The surface in question is a strand near the N-terminus of the target, together with the loops and helices beside it. The target is the Cys-tRNA(Pro)/Cys-tRNA(Cys) deacylase of Pseudoalteromonas, and we follow a 94-residue minibinder against it. The structures here are computed, and every effect on binding comes from a prediction model, not from an experiment.

The target sequence is: MTPAVTLLEKHKHAYELLSFSHDPQADNYGQEVVAKLSLDCESVFKTLVLKTANNDYVVAITTVNRTVDTKALAKLVGCKKVAMASASEVERITGYVLGGVSPFAQKKRLPTFVYQSALQQPRIYVSAGKRGVELAIAPDVLAQLLPVKFGAF

The binder starts as: QDEALDFWEEDGVYHARISDGTLFEAWRVADEIGLRLSPPGSRRSRTLAADPDDLDDELDDFLSFVDSRRYRRYFRRFLRRLRRRGARLLRRRR

Co-folded model of the target and the binder:
């Protein structure tokens, strides 16, 4: 069990744990998840870490088929500019390996921004903290366990 | 070991339920096998999508989702019944 699954169990949230044979040579992990688990791409979310000019970190959760509008995200954060954190920063800050970042049980509790389309999904898929392993949850579980704001970015 | 499996097939999905309500499911999509294990209630479930050739290697981890040797025994009985009824479902790709 990953730390993310342990957290869900501790708080007694409903979830489905899904695994597949991850190909480390795959070009796009999000597309691999969609294909190998036969999911709707609008329901599959990736967890990204961004950094402000002041070296503060924030988490962005959006669908695997979207890119972050960093200007829109900076406005939601309340800062001038955000940029993607480096792979080493992501791993250090979250405690997860890049490509396997779960929104749950990160080493640091960070302000978290969730793309608003999540609210239209009965269930969303996020990493369980390990490549090839996903969690299916109701989107409100994010708001119950994390310091979440929903928005367009 | 002495507990009957309630076994059925519907729309290409094979199901088995044991007396405590735990549900086992299996299906085939293209060249892969899907397996699902759902303990009583709807709070938790585990799904595995795997190549049939990799199944033995992945099965112990999949079954560790439940902490009972009883469920592992019943799941293997489920697979055995699938082999008798749907050998092609679990056949290795050639």
């Amino acid at each position: 069990m990953t730390p993310a699954v342990t957290l869900l169990e501790k708080h007694k949230h409903a979830y489905e744990l899904l695994s597949f044979s991850h190909d480390p040579q795959a070009d796009n992990y999000g597309q691999e998840v969609v294909a190998k688990l036969s999911l709707d791409c609008e329901s599959v979310f990736k967890t990204l870490v961004l950094k402000t000019a002041n070296n503060d970190y924030v988490v962005a959760i959006t669908t695997v088929n979207r890119t972050v509008d960093t200007k829109a995200l900076a406005k939601l954060v309340g800062c001038k500019k955000v940029a993607m954190a480096s792979a080493s920063e992501v791993e250090r800050i979250t405690g997860y390996v890049l490509g396997g970042v779960s929104p749950f049980a990160q080493k640091k509790r960070l302000p978290t921004f969730v793309y608003q389309s999540a609210l239209q999904q009965p269930r969303i898929y996020v990493s369980a903290g390990k490549r090839g392993v996903e969690l299916a949850i109701a989107p409100d579980v994010l708001a119950q366990l994390l310091p979440v704001k929903f928005g367009a970015f | 070991q002495d507990e009957a499996l309630d076994f059925w097939e519907e729309d290409g999905v094979y199901h088995a339920r044991i007396s405590d309500g735990t549900l086992f499911e299996a299906w085939r999509v293209a060249d892969e096998i899907g397996l699902r294990l759902s303990p009583p209630g709807s709070r938790r479930s585990r799904t595995l999508a795997a190549d049939p050739d990799d199944l033995d290697d992945e099965l112990d981890d999949f079954l560790s989702f439940v902490d009972s040797r009883r469920y592992r025994r019943y799941f293997r009985r489920f697979l055995r019944r699938l082999r008798r009824r749907g050998a092609r479902l679990l056949r290795r790709r050639r």

Mutations are always in the binder, and each candidate is built on, and compared with, the best design so far, the current lead.

We begin with valine in place of Ala49, in a binder strand. The starting design has no dependable pose, so we cannot say what the alanine touches. The result is a predicted gain, and this becomes the current lead. Val49 makes backbone hydrogen bonds with target Ser19 and Ser21 and rests against target Leu37. Valine favors strands and offers more nonpolar surface, which may help the binder settle.

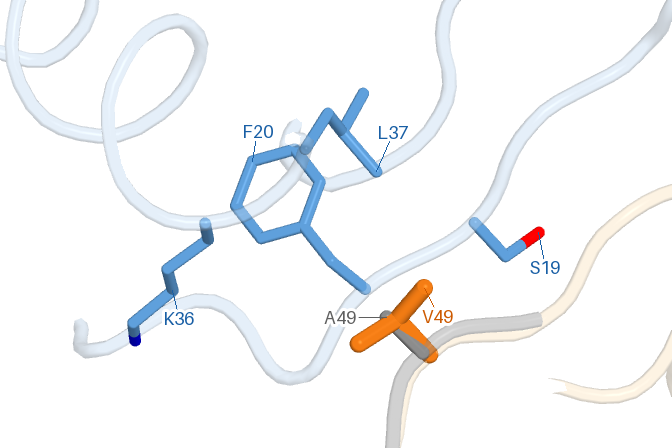
Valine (orange) in place of Ala49 (gray), with target Ser19, Phe20, Lys36 and Leu37 in blue. Each close-up shows one of several predicted models, with close polar atoms joined by dashes; the text counts only contacts that most of the models share.

Next is arginine in place of Tyr74, a helix residue with no consistent target contact. It comes out ahead in the prediction and is kept. The arginine has no lasting contact either, so the interface does not explain the gain.

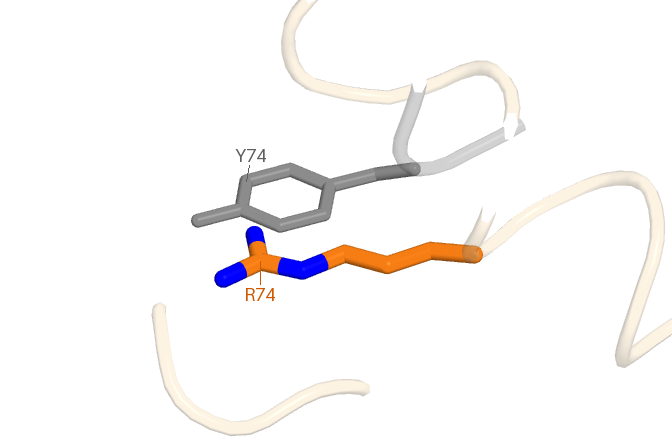
Arginine in place of Tyr74, with no target residue near enough to draw.

Now take methionine in place of Arg46 and isoleucine in place of Val49. The arginine lies against target Leu17 and hydrogen-bonds to Ser19; the valine holds the backbone of target Ser19 and touches Leu37. Together they are predicted to improve binding, and both go forward. Met46 only grazes target Leu17, while Ile49 adds target Phe20 to its contacts. In the binder's first helix, Phe62 now meets target Ser19, and Phe65 reaches target Met1 and Val133. Broader packing may help, though neither mutation can be credited alone.

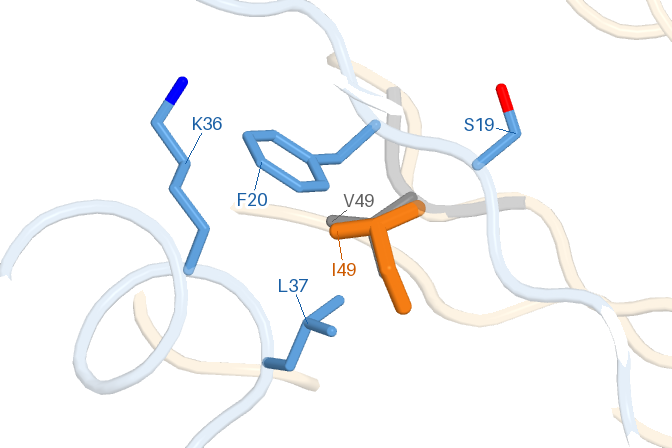
Isoleucine in place of Val49, with target Ser19, Phe20, Lys36 and Leu37.

The following candidate has methionine in place of Arg36, which forms a salt bridge with target Glu16, and leucine in place of Phe65, which bonds to the backbone of target Met1 and leans on Val133. The predicted loss is large, and the lead stands. The model no longer places the binder reliably. Removing the charge, the aromatic ring, or both could be responsible.

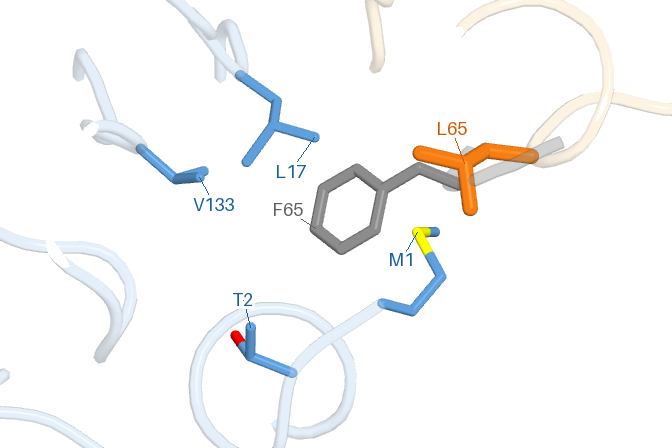
Leucine in place of Phe65, laid onto the earlier pose, with target Met1, Thr2, Leu17 and Val133.

Here we have arginine in place of Val29, valine in place of Ile49 and glutamate in place of Asp67. Val29 skims target Lys36, Leu37 and Ser38; Ile49 contacts target Ser19, Phe20 and Leu37; Asp67 has no regular partner. This candidate comes out far behind in the prediction and is dropped. Arg29 finds no stable contact, Val49 loses target Phe20, and Glu67 just brushes target Met1. Binder Phe62 leaves target Ser19, and Phe65 loses its bond to target Met1. A shifted helix might matter, but the cause is not isolated.

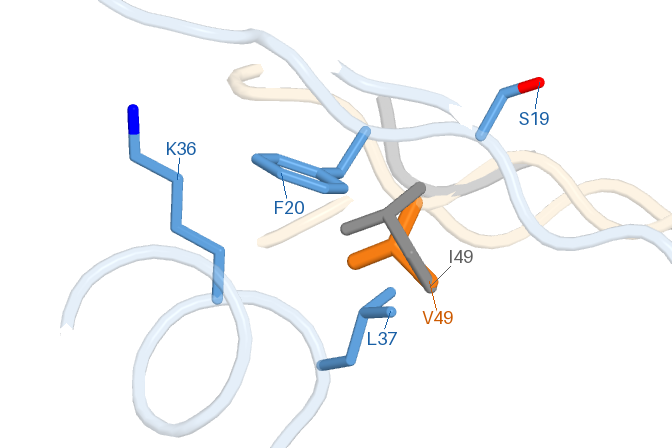
Valine in place of Ile49, with target Ser19, Phe20, Lys36 and Leu37.

Consider asparagine in place of Glu32, at the fringe of target Lys36, with serine in place of Arg36, the partner of target Glu16. The pair is predicted to impair binding severely, so neither stays. Asn32 remains marginal, Ser36 has no steady partner, and binder Ile49 slips off target Phe20. Both candidates lacking Arg36 fare badly, which suggests its salt bridge matters, although each carries another mutation.

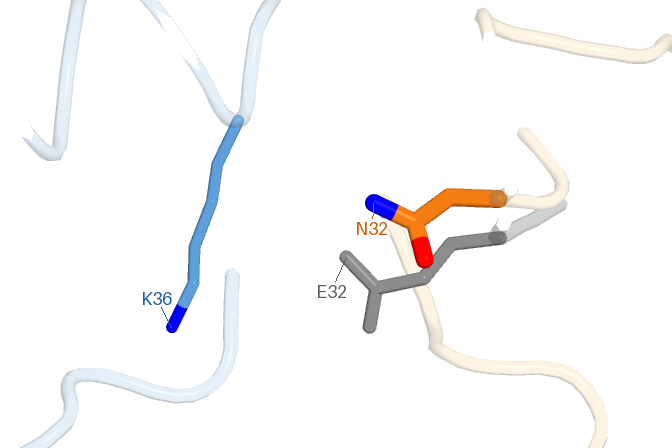
Asparagine in place of Glu32, beside target Lys36.

Then come histidine in place of Ser45, whose backbone pairs with target Tyr15 and Leu17, and threonine in place of Leu48, which lies against target Ser19. This is a predicted loss, and the lead is unchanged. His45 keeps the pairing and presses on target Glu16, while Thr48 hydrogen-bonds to target Ser19, which binder Phe62 no longer touches. The new bonds may not repay the lost packing, or histidine may crowd the glutamate.

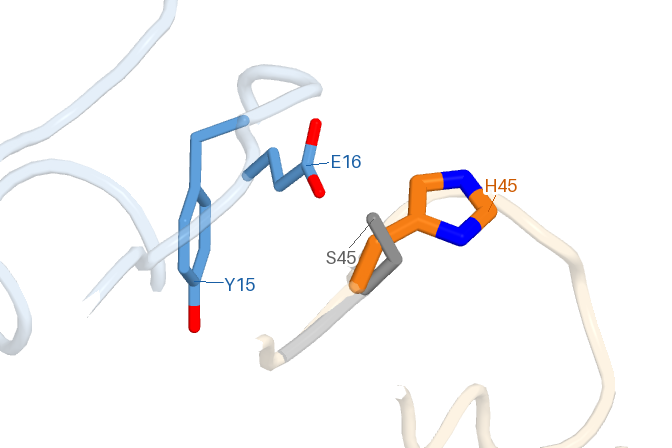
Histidine in place of Ser45, with target Tyr15 and Glu16.

Another candidate carries isoleucine in place of Arg44, arginine in place of Ser45 and aspartate in place of Ile49. Arg44 forms a salt bridge with target Glu9 and lies on Tyr15; the other two pair with the target strand, with Ile49 also touching target Phe20 and Leu37. The prediction puts it far behind, and we discard it. Ile44 loses the salt bridge. Arg45 gains one with target Glu16 but approaches the like charge of target Arg123. Asp49 gives up target Leu37, a poor neighbor for a carboxylate. Any of these could contribute.

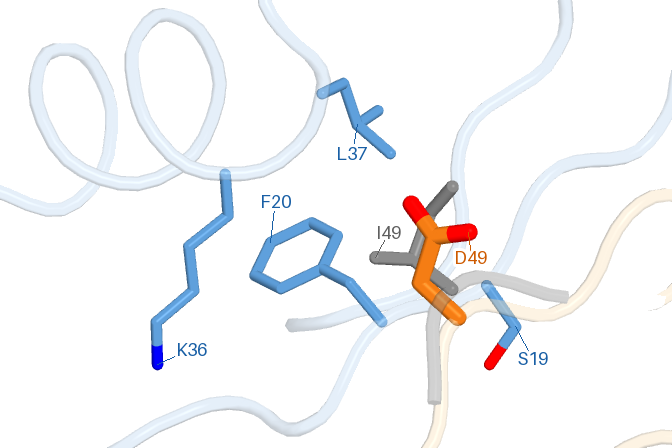
Aspartate in place of Ile49, with target Ser19, Phe20, Lys36 and Leu37.

We turn to valine in place of Ile49, glutamate in place of Asp57 and aspartate in place of Ser64. The isoleucine contacts target Ser19, Phe20 and Leu37, while the two helix residues make no persistent contact. A predicted gain makes this the current lead. Val49 keeps target Ser19 and Leu37, and the acidic residues stay clear of the target. The contacts offer no explanation, but reaching target Phe20 appears dispensable.

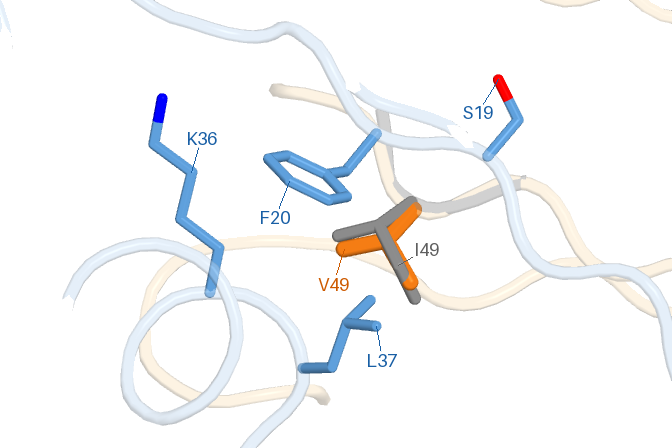
Valine in place of Ile49, near target Ser19, Phe20, Lys36 and Leu37.

On that background go arginine in place of Val29, which now rests on target Leu37, and methionine in place of Glu32, which hardly reaches target Lys36. The pair comes out ahead in the prediction and is carried forward. Arg29 lies against target Ser38, Met32 has no regular contact, and binder Leu48 leaves target Ser19. Arginine may suit this polar rim, but the credit cannot be divided. Notice that Arg29 and Val49 both appeared in an earlier losing candidate: a group's result need not apply to each member.

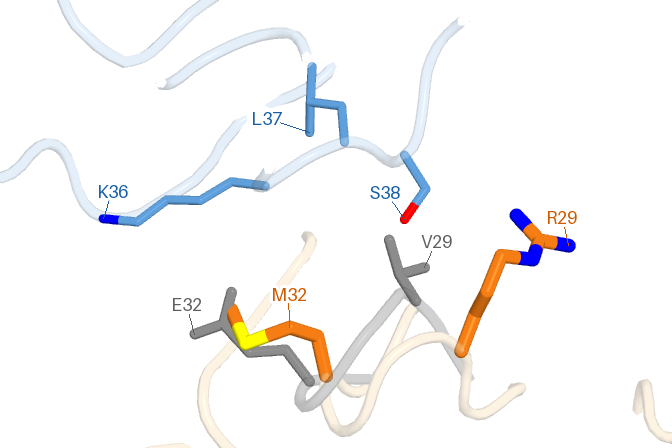
Arginine in place of Val29 and methionine in place of Glu32, with target Lys36, Leu37 and Ser38.

What about arginine in place of Glu58, a helix residue in glancing contact with target Ser21? The model predicts a large loss, and the glutamate stays. Arg58 hydrogen-bonds to that serine, but binder Phe62 loses target Ser19, and Phe65 loses target Lys130 and Val133. The longer, oppositely charged side chain may displace the helix, trading aromatic packing for a polar contact.

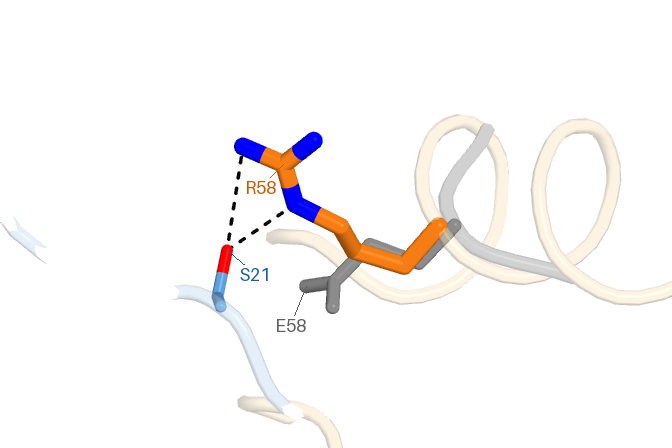
Arginine in place of Glu58, beside target Ser21.

Now asparagine goes in place of Ser45, the backbone partner of target Tyr15 and Leu17. It is predicted to impair binding sharply and is not kept. The pairing survives, and Asn45 pushes against target Glu16, as histidine and arginine did. All three larger residues appear in losing candidates, so this position probably needs to stay small, perhaps leaving the glutamate room for other partners.

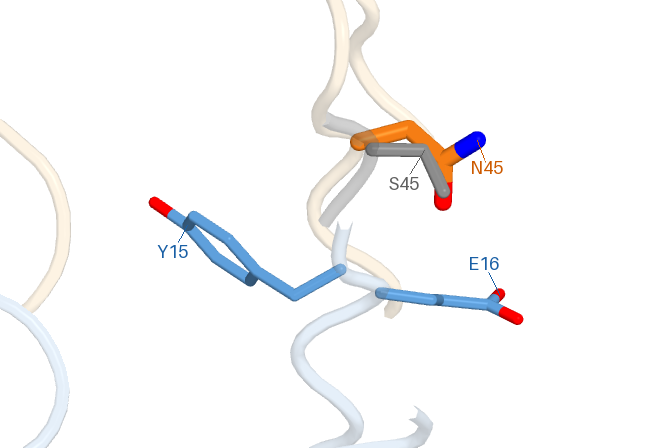
Asparagine in place of Ser45, with target Tyr15 and Glu16.

We try lysine in place of Arg44, which pairs its charge with target Glu9 and lies along Tyr15. The prediction is essentially unchanged, and the lead keeps arginine. Lys44 preserves both interactions, suggesting that a long, positively charged side chain is what counts.

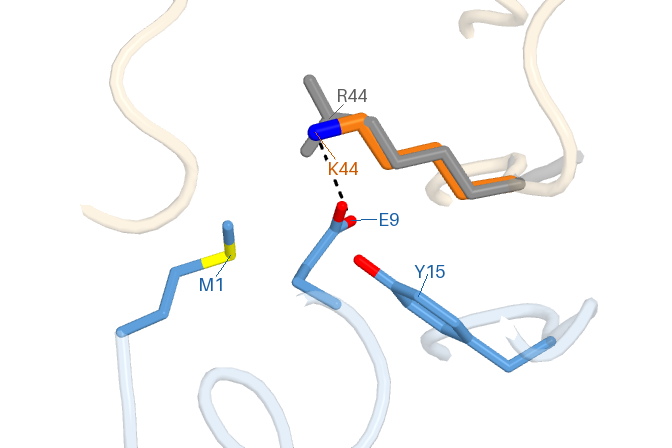
Lysine in place of Arg44, with target Met1, Glu9 and Tyr15.

Next comes phenylalanine in place of Thr47. The threonine hydrogen-bonds to target Glu16, touches Leu18 and pairs with the backbone of Leu17 and Ser19. The candidate falls far behind in the prediction and is set aside. Phe47 keeps the pairing and covers target Glu16 and Leu18, but cannot supply the side-chain hydrogen bond. Binder Arg43 also loses its bond to target Lys12. The glutamate likely prefers a hydroxyl to a bulky nonpolar ring.

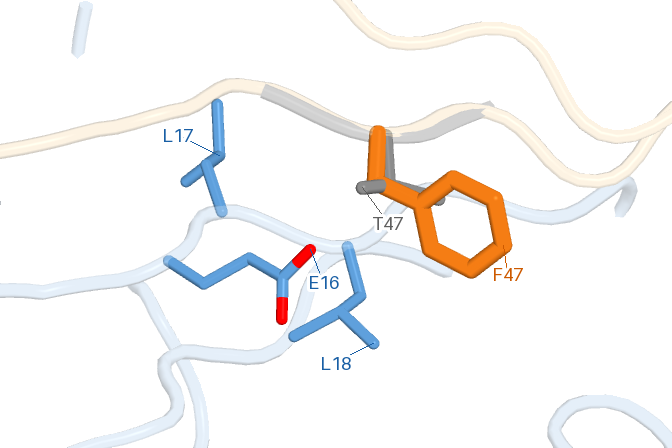
Phenylalanine in place of Thr47, with target Glu16, Leu17 and Leu18.

Take glutamate in place of Arg43 and leucine in place of Arg44. Arg43 lies along target Lys12, His13 and Ala14 and bonds to the backbone of Lys12 and Tyr15; Arg44 engages target Glu9 and Tyr15. A large predicted loss leaves the lead as it is. The binder adopts a different pose, with Glu43 at target Ser21 and Leu44 only skirting target Ser19, Phe20 and Leu37. The arginines may jointly set how the strands line up.

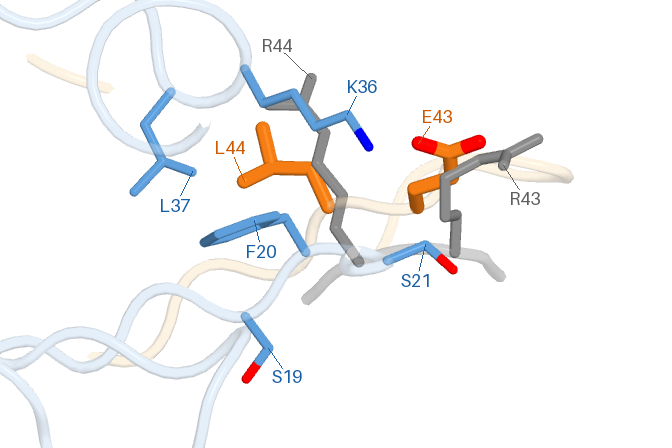
Glutamate in place of Arg43 and leucine in place of Arg44, with the old binder laid onto the new pose, near target Ser19, Phe20, Ser21, Lys36 and Leu37.

Then there is isoleucine in place of Met46, which lightly touches target Leu17. Predicted binding holds about level, and methionine stays. Ile46 sits more fully against that leucine, while binder Phe65 loses target Met1 and Leu17. The changes in packing may cancel.

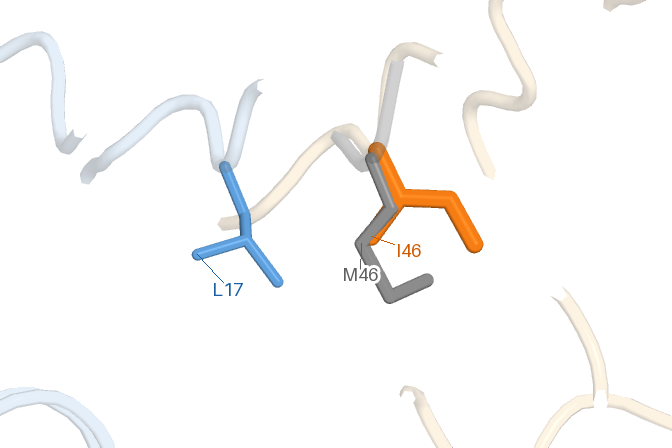
Isoleucine in place of Met46, beside target Leu17.

Now we put tryptophan in place of Arg44, the partner of target Glu9 and Tyr15. This is predicted to impair binding greatly and is rejected. Trp44 still lies on the tyrosine and even hydrogen-bonds to the glutamate, but the salt bridge is gone. Since lysine is tolerated, the missing charge is the likely cause, though bulk may contribute.

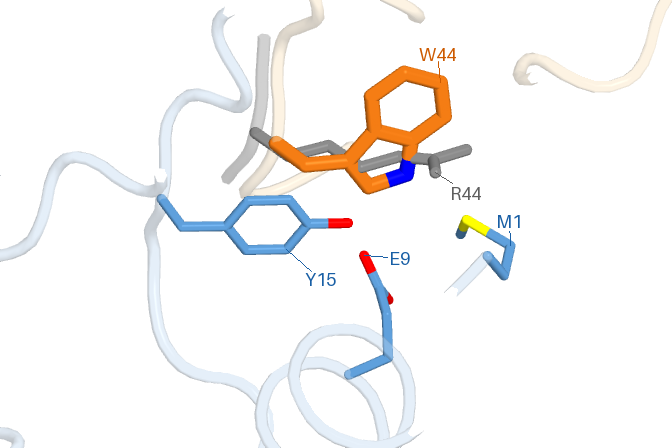
Tryptophan in place of Arg44, with target Met1, Glu9 and Tyr15.

We also have histidine in place of Met46, at the edge of target Leu17. It comes out far behind in the prediction, and the lead holds. His46 settles against the leucine, but binder Phe62 loses target Ser19 and Phe65 loses target Lys130. A rigid, polar ring may fit beside the binder's helix less well than methionine or isoleucine.

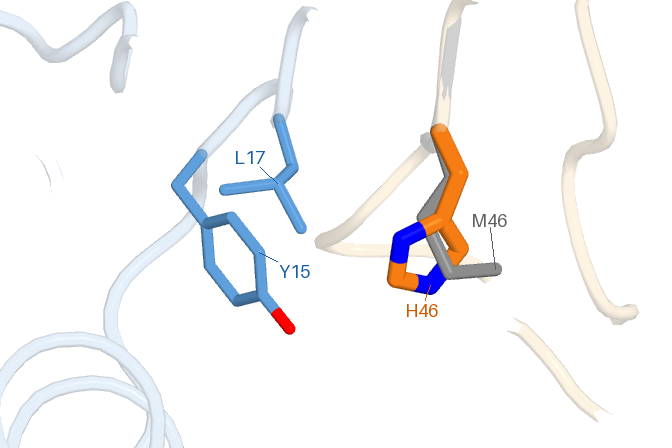
Histidine in place of Met46, with target Tyr15 and Leu17.

The best design overall carries Arg29, Met32, Met46, Val49, Glu57, Asp64 and Arg74. It comes out far ahead of the start in the prediction, with a confidently modelled interface.

Its sequence is: QDEALDFWEEDGVYHARISDGTLFEAWRRADMIGLRLSPPGSRRSMTLVADPDDLDEELDDFLDFVDSRRYRRRFRRFLRRLRRRGARLLRRRR

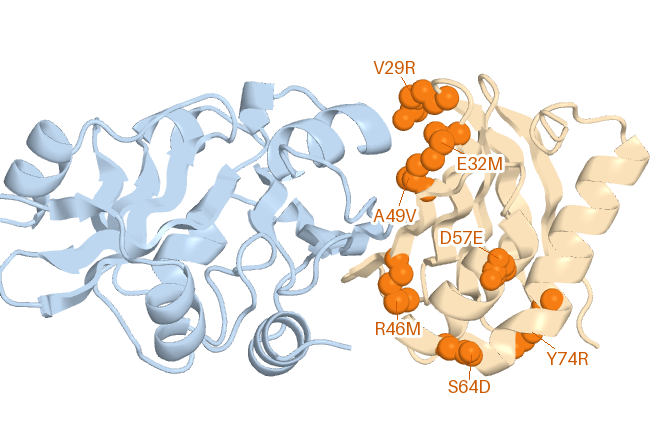
The final complex, with the target pale blue, the binder pale orange and side chains that differ from the start as orange spheres.

So what does this target want? The predictions favor a binder strand paired with the backbone of target Tyr15, Leu17 and Ser19. Along that strand, they favor arginine or lysine at 44 for target Glu9, a small serine at 45, methionine or isoleucine at 46 near target Leu17, threonine at 47 for target Glu16, and valine or isoleucine at 49 against target Leu37. Binder Arg43 on the target loop and Arg36 on target Glu16 also look worth keeping, though neither is changed alone. From the binder's helix, Phe62 covers target Ser19, and Phe65 lies among target Met1, Leu17, Lys130 and Val133.

The predictions disfavor losing the charge at binder position 44, enlarging 45, putting histidine at 46 or phenylalanine at 47, and placing arginine at 58. Above all, they favor keeping the charge pairs and helix packing intact, since several candidates add a hydrogen bond and still come out behind.